Biochemist: A glutamate sits on a helix just beyond a pair of lysines in our target, a DUF739 family protein from Bacillota.

The target reads: MNYVYDYSRFRGDIKAKFKTECNFSRAMGFTSQNSLSDRFNGKVAWRQDEMKKACELLEQPLEMVKTYFFTYVVRK

The starting nanobody reads: QVQLVESGGGLVRPGGSLRLSCAASGSIFSDLSMGWYRQAPGKQRELVARILTIGSTLYADSVKGRFTISRDNAKNAVYLQMNSLKPEDTAVYYCNAKDIFDPSKGYWGQGTQVTVSS

Predicted complex (target, then binder):
């Protein structure tokens, strides 16, 4: 059973705070155009330090890691 | 409660350098995202630099390459090294802390004056 994570809340908060995902990707320190999209589409897993950094950049409590990164929809 | 005490401000000629320090107490320093903000007379307070708990840094475009933020978790301190100072850097500089578990409230220091003048 493959899980597909739902990043809708995270992407919404990114847009609200950084206006574009490109701006957020740069703030995360990602150097490739694909770095953020590869994580959203499941090609690359999020690391714990990246999840913590994302919450800090968005000025959201660390508890938001569950909402941002572990909301999922089951797909087959 | 987090208490923040800034130091290191002063008068300097254009092109000079200053190092600001901010000592923090009253919380676990490693859980604090730290930053420097500045406010010139008649202007809104603006971000200068921020250093995250994981050590990553953010800078305002106007100070990139000239200012460096750093932190020393052993001393509960954050620093701002300001090089190549310009008259437009003249402002009151404020230390800011945000706890990563409750970032809705920020903690502020008293401010330290930086004046860059011929």
């Amino acid at each position: 059973m493959n899980y597909v994570y739902d990043y809708s809340r995270f992407r919404g908060d990114i847009k609200a705070k950084f206006k574009t995902e490109c701006n957020f990707s740069r703030a995360m320190g990602f150097t490739s155009q694909n770095s953020l999209s590869d994580r959203f589409n499941g090609k690359v897993a999020w690391r714990q330090d990246e999840m913590k950094k994302a919450c800090e950049l968005l000025e959201q409590p660390l508890e938001m890691v569950k909402t941002y990164f572990f909301t999922y929809v089951v797909r087959k | 409660q987090v208490q923040l005490v800034e130091s290191g401000g002063g008068l300097v000629r254009p092109g000079g350098s200053l190092r600001l320090s901010c000592a923090a107490s009253g919380s676990i320093f490693s859980d604090l995202s730290m930053g420097w903000y500045r406010q010139a007379p008649g202007k809104q307070r603006e971000l200068v630099a921020r250093i995250l708990t994981i050590g990553s840094t953010l800078y305002a475009d106007s100070v990139k390459g000239r200012f460096t933020i750093s932190r020393d978790n052993a001393k509960n301190a954050v620093y701002l090294q300001m090089n190549s100072l310009k008259p437009e850097d003249t402002a009151v500089y404020y230390c800011n802390a945000k706890d990563i578990f409750d970032p809705s409230k920020g903690y502020w220091g008293q401010g330290t004056q930086v004046t860059v003048s011929s």

Structural biologist: All structures and binding changes here come from prediction, with nothing measured at the bench. Numbering runs sequentially along each chain, without an antibody scheme, and replacements are always in the nanobody.

Biochemist: The start has no reliable pose, so its contacts are unknown. Is the first trial, T53S and I54D in CDR2 with G106Q in CDR3, predicted to bind better, worse or the same?

Structural biologist: Better, and it becomes the running best. S53 hydrogen-bonds to target E56, including through backbone, D54 forms a salt bridge with target K53, and Q106 makes no lasting contact. Polar groups plausibly suit this charged helix, though no single replacement can be credited.

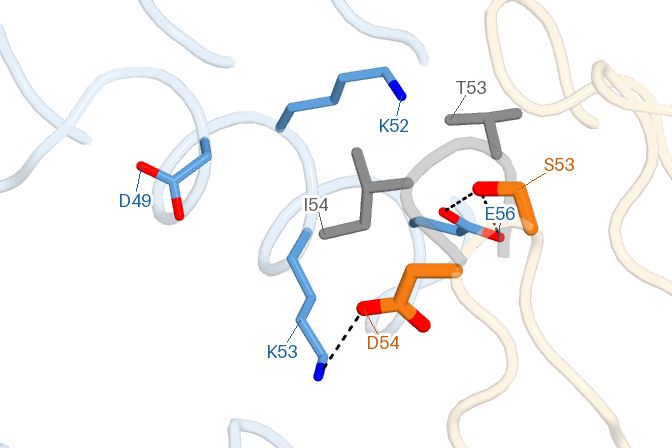
T53S and I54D near target K53 and E56, with old side chains gray, new ones orange and target residues blue. In every panel, a dashed line is a polar contact in that particular model; the text follows the consensus of the predictions, so the two can differ.

Biochemist: Assume L52E, D54N and I100R are introduced. L52 rests against target K53, E56 and L57, D54 pairs with K53, and CDR3's I100 lies against E56. Is binding predicted to drop?

Structural biologist: Yes, steeply, leaving no dependable pose. Putting an acid near E56 while neutralizing D54 may upset the charge pairing.

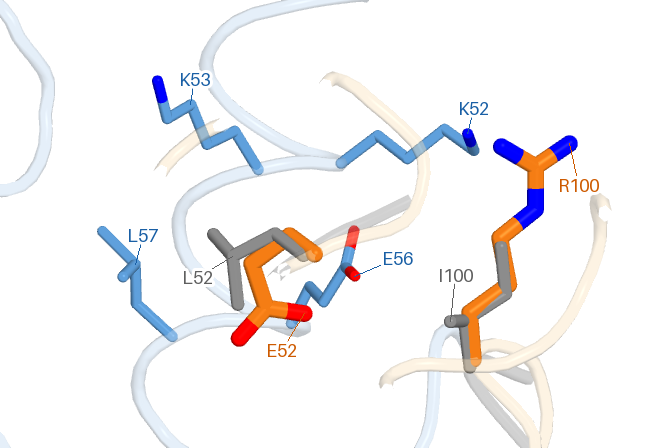
I100R and L52E overlaid on the earlier pose, near target K53, E56 and L57.

Biochemist: In CDR3, I100 touches target E56, F101 packs and shares a backbone hydrogen bond with target L62, and P103 covers the target's E59, Q60 and P61 loop. Is I100A, F101G and P103Y an upgrade or a downgrade?

Structural biologist: A large predicted downgrade, with the placement now uncertain. Adding glycine and removing proline could loosen CDR3.

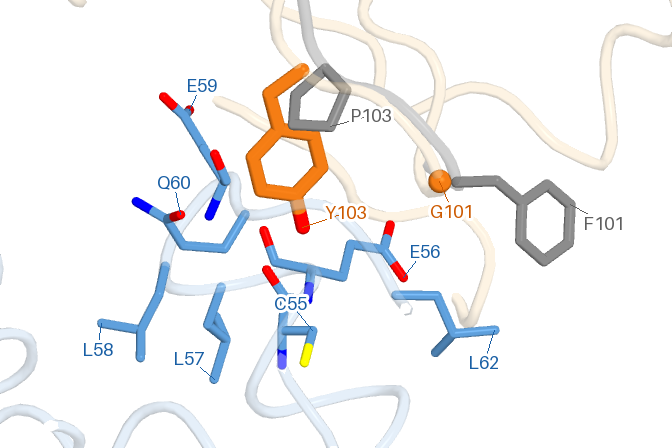
P103Y and F101G overlaid on the earlier pose, near target E59, Q60 and L62.

Biochemist: CDR1's S33 grazes target E56, L52 lies along that helix, and L58, in CDR2, meets target F18, A27 and L57. Tell me whether S33L, L52K and L58W affect binding.

Structural biologist: They seem to: predicted binding weakens sharply, and no clear pose emerges. Larger side chains may crowd the interface.

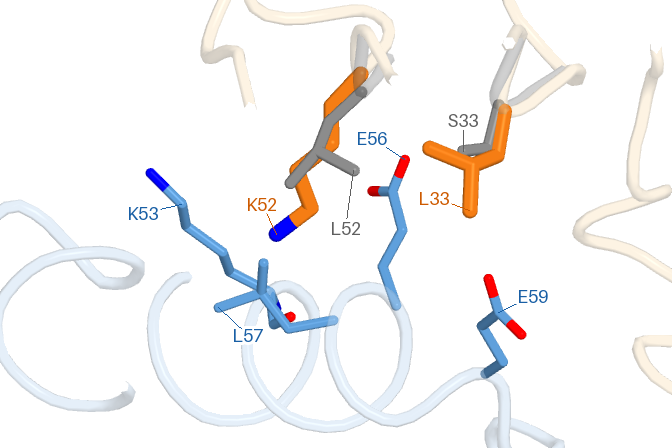
L52K and S33L overlaid on the earlier pose, near target K53, E56 and L57.

Biochemist: How does I100L alone, at the contact with target E56, compare with the running best?

Structural biologist: It is predicted to bind worse, without a trustworthy pose. Both residues are hydrophobic and equal in size, so isoleucine's branching near the backbone may matter.

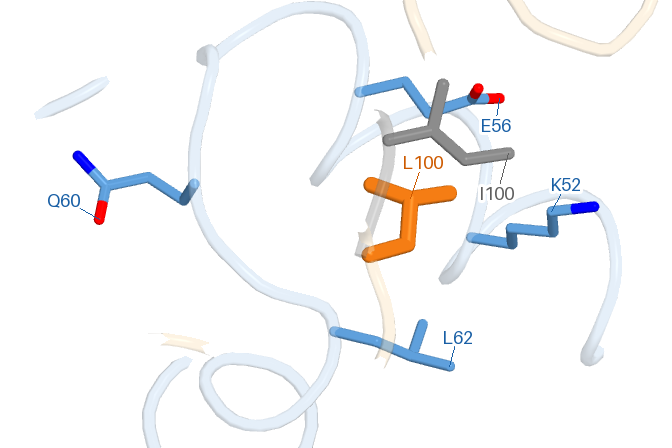
I100L near target K52, E56 and L62.

Biochemist: Assume L52H, D54E and S56G. The old residues all touch target K53, S56 through a hydrogen bond. Is binding predicted to drop?

Structural biologist: Yes, a long way, and the pose becomes unreliable. Position 54 stays acidic, so retaining that charge apparently cannot offset the altered shapes and missing hydroxyl.

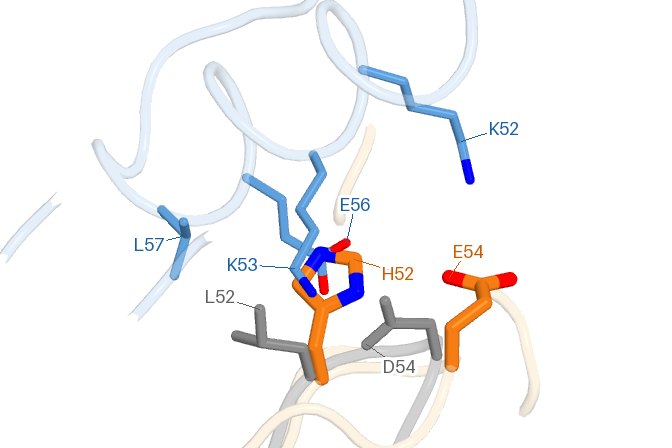
L52H and D54E overlaid on the earlier pose, near target K53 and E56.

Biochemist: CDR2's R50 forms a salt bridge with target E59, L58 meets the patch around target F18, and I100 touches target E56. Is R50N, L58D and I100N an upgrade or a downgrade?

Structural biologist: A major predicted downgrade, with no settled placement. A positive charge and two hydrophobic side chains go together, and any of them could be responsible.

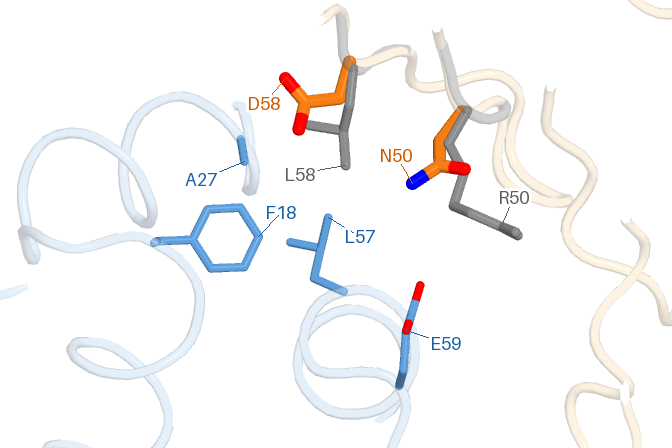
L58D and R50N overlaid on the earlier pose, near target F18, L57 and E59.

Biochemist: S53 hydrogen-bonds to target E56. Tell me whether S53N affects binding.

Structural biologist: It seems to: modelled binding weakens greatly, and the pose is in doubt. Asparagine can also donate hydrogen bonds, so serine's short reach probably counts.

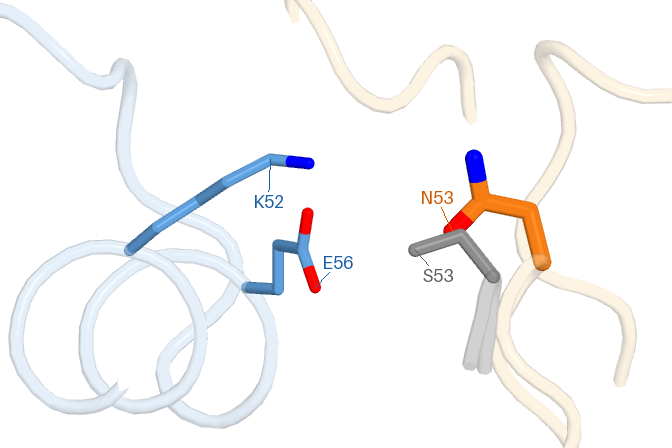
S53N near target K52 and E56.

Biochemist: L52 and D54 engage the target helix at K53, while F101 meets target L62. Is L52T, D54A and F101W better, worse or the same?

Structural biologist: Far worse in the prediction, with no convincing pose. The salt bridge becomes impossible, although reduced packing at 52 or tryptophan's bulk could also contribute.

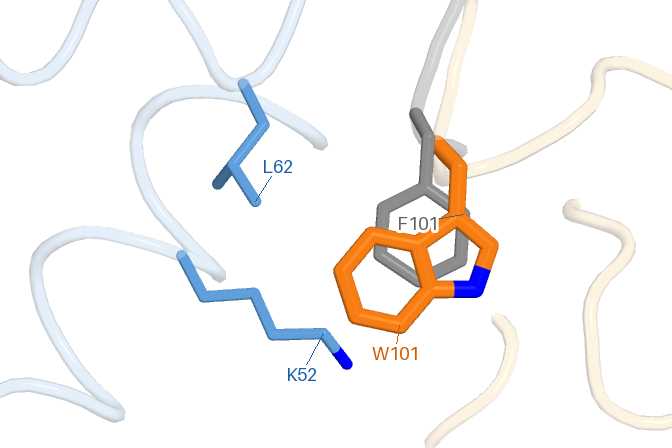
F101W overlaid on the earlier pose, near target K52 and L62.

Biochemist: Assume only L52R, where leucine nestles against target K53, E56 and L57. Is binding predicted to drop?

Structural biologist: Yes, heavily, and no firm pose remains. Despite the nearby glutamate, this spot probably suits leucine's fit against L57 and the carbon stems of the charged residues.

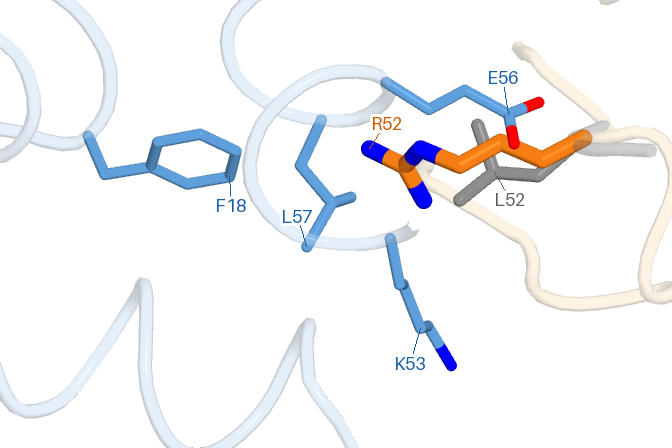
L52R overlaid on the earlier pose, near target K53, E56 and L57.

Biochemist: P103 sits against target E59, Q60 and P61. Is P103M an upgrade or a downgrade?

Structural biologist: A predicted downgrade, with an uncertain pose. Proline's ring may both fit that loop and stiffen CDR3, which flexible methionine would do poorly.

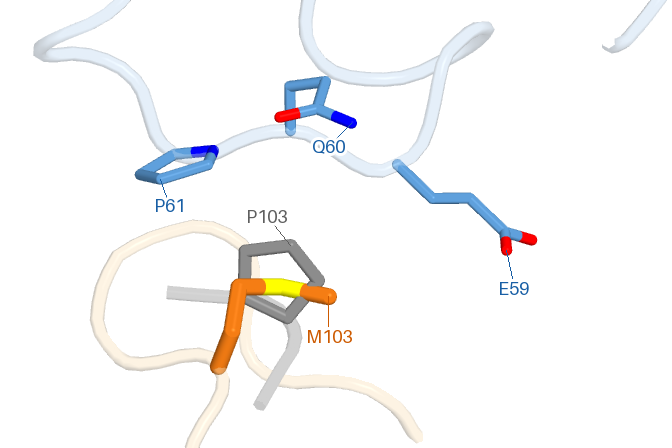
P103M overlaid on the earlier pose, near target E59, Q60 and P61.

Biochemist: CDR3's K98 packs against target E59 and forms a salt bridge with it, I100 touches target E56, and F101 meets target L62. Do K98N, I100D and F101V affect binding?

Structural biologist: They seem to: predicted binding falls markedly, with no credible pose. Losing a positive charge and adding a negative one plausibly clashes with those glutamates.

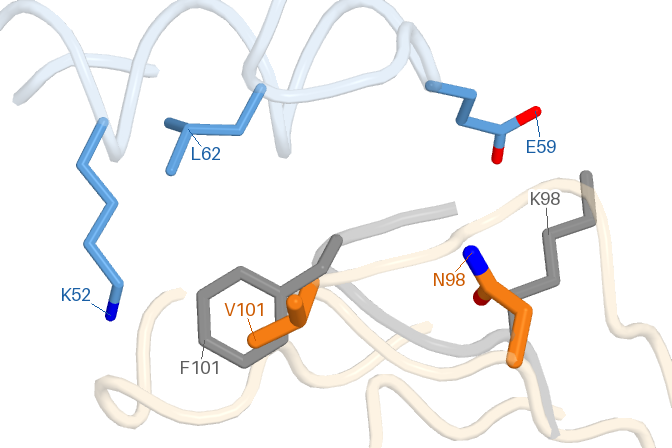
F101V and K98N overlaid on the earlier pose, near target E59 and L62.

Biochemist: Take F101V alone, where phenylalanine has packing and a backbone hydrogen bond with target L62. Better, worse or the same?

Structural biologist: Better, by prediction, making it the running best. V101 keeps the hydrogen bond, though the packing drops away, so the contacts don't explain the gain. It does suggest that the previous trial suffered from K98N, I100D or both.

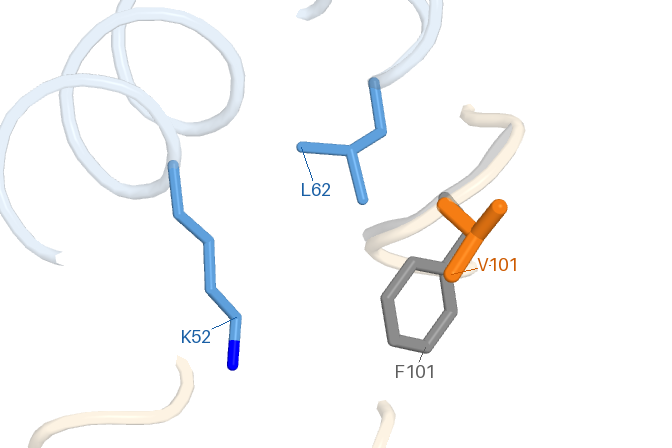
F101V near target K52 and L62.

Biochemist: Assume L52I, D54V and S56G, replacing the packing, salt bridge and hydrogen bond around target K53. Is binding predicted to drop?

Structural biologist: Yes, severely, with no secure pose. Position 52 stays hydrophobic, but the lysine loses both polar partners, a likely cost.

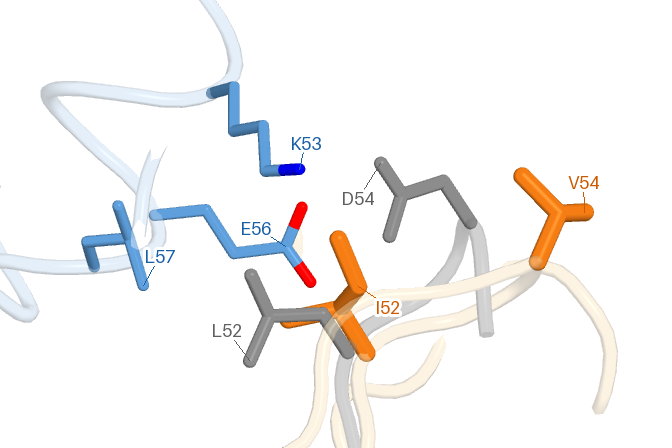
L52I and D54V overlaid on the earlier pose, near target K53, E56 and L57.

Biochemist: L58 lies against target F18, A27 and L57. Is L58P an upgrade or a downgrade?

Structural biologist: A large predicted downgrade, and the placement turns doubtful. Proline offers less reach toward that hydrophobic patch and may distort the nanobody's backbone.

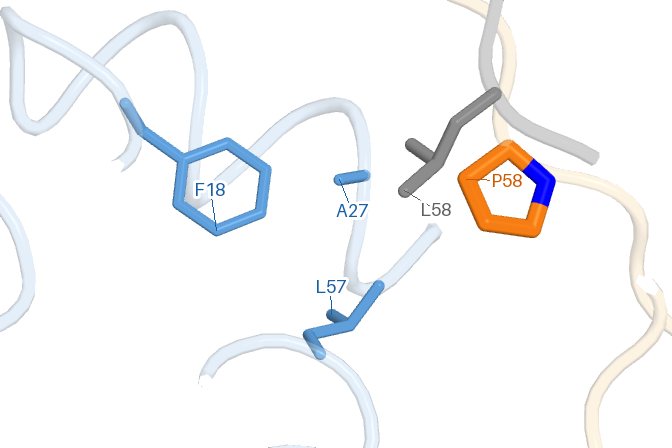
L58P near target F18, A27 and L57.

Biochemist: In the running best, S33 now packs against target E56. Tell me whether S33G affects binding.

Structural biologist: It seems to: predicted binding improves, and this becomes the running best. G33 only brushes E56, while the nanobody's R50 comes near the like-charged target K17. Neither obviously helps, though removing the side chain may give E56 room.

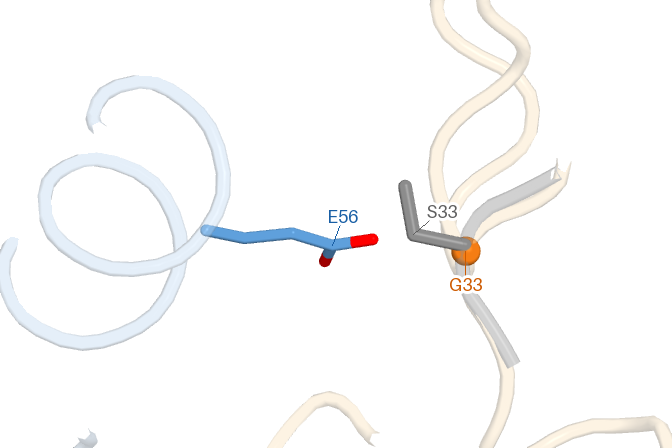
S33G beside target E56.

Biochemist: K98 has its packing and salt bridge with target E59. Is K98A better, worse or the same?

Structural biologist: Far worse in the prediction, with no reliable pose. Alanine lacks both lysine's reach and its charge, suggesting that this pairing anchors CDR3.

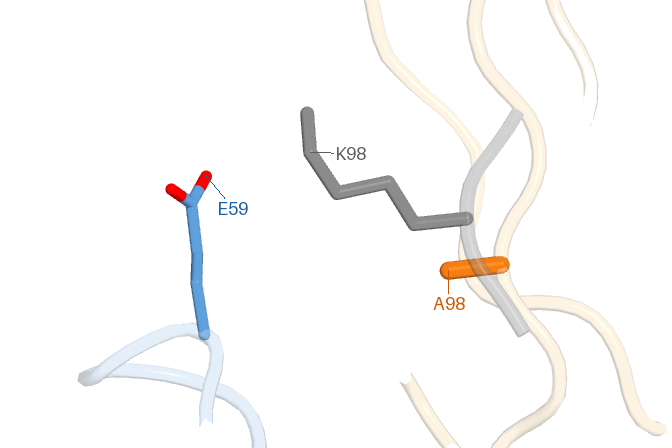
K98A overlaid on the earlier pose, near target E59.

Biochemist: Which design comes out best overall?

Structural biologist: The one carrying S33G, T53S, I54D, F101V and G106Q. It is predicted to bind far better than the start, with moderate confidence in its interface.

Its sequence is: QVQLVESGGGLVRPGGSLRLSCAASGSIFSDLGMGWYRQAPGKQRELVARILSDGSTLYADSVKGRFTISRDNAKNAVYLQMNSLKPEDTAVYYCNAKDIVDPSKQYWGQGTQVTVSS

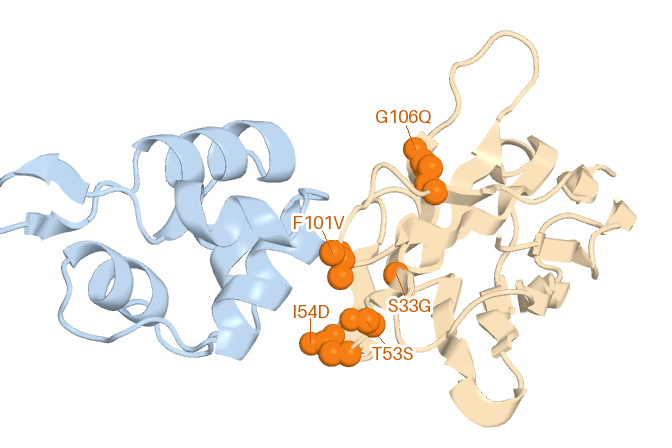
The final complex, with the target pale blue, the nanobody pale orange and side chains that differ from the start as orange spheres.

Biochemist: So what does this target want from a binder?

Structural biologist: Along the target helix, the predictions favor CDR2 offering leucine at 52 for packing, a small serine at 53 for E56, and D54 and S56 for the target's K53. They favor positive charges, R50 and K98, at target E59, with R50 also hydrogen-bonding to the backbone of target E56 and L57. Support for R50, D54 and S56 comes only from contacts and combined replacements.

Elsewhere, they favor leucine at 58 against target F18, isoleucine at 100 against E56, and proline at 103 on the target loop. Valine suits 101, where it keeps the backbone bond to target L62 and, in the final model, packs there too. Glycine suits 33. The predictions argue against charge at 52, a longer side chain at 53, proline at 58, stripping the lysine from 98, and reshaping 100 or 103, even with another hydrophobic residue.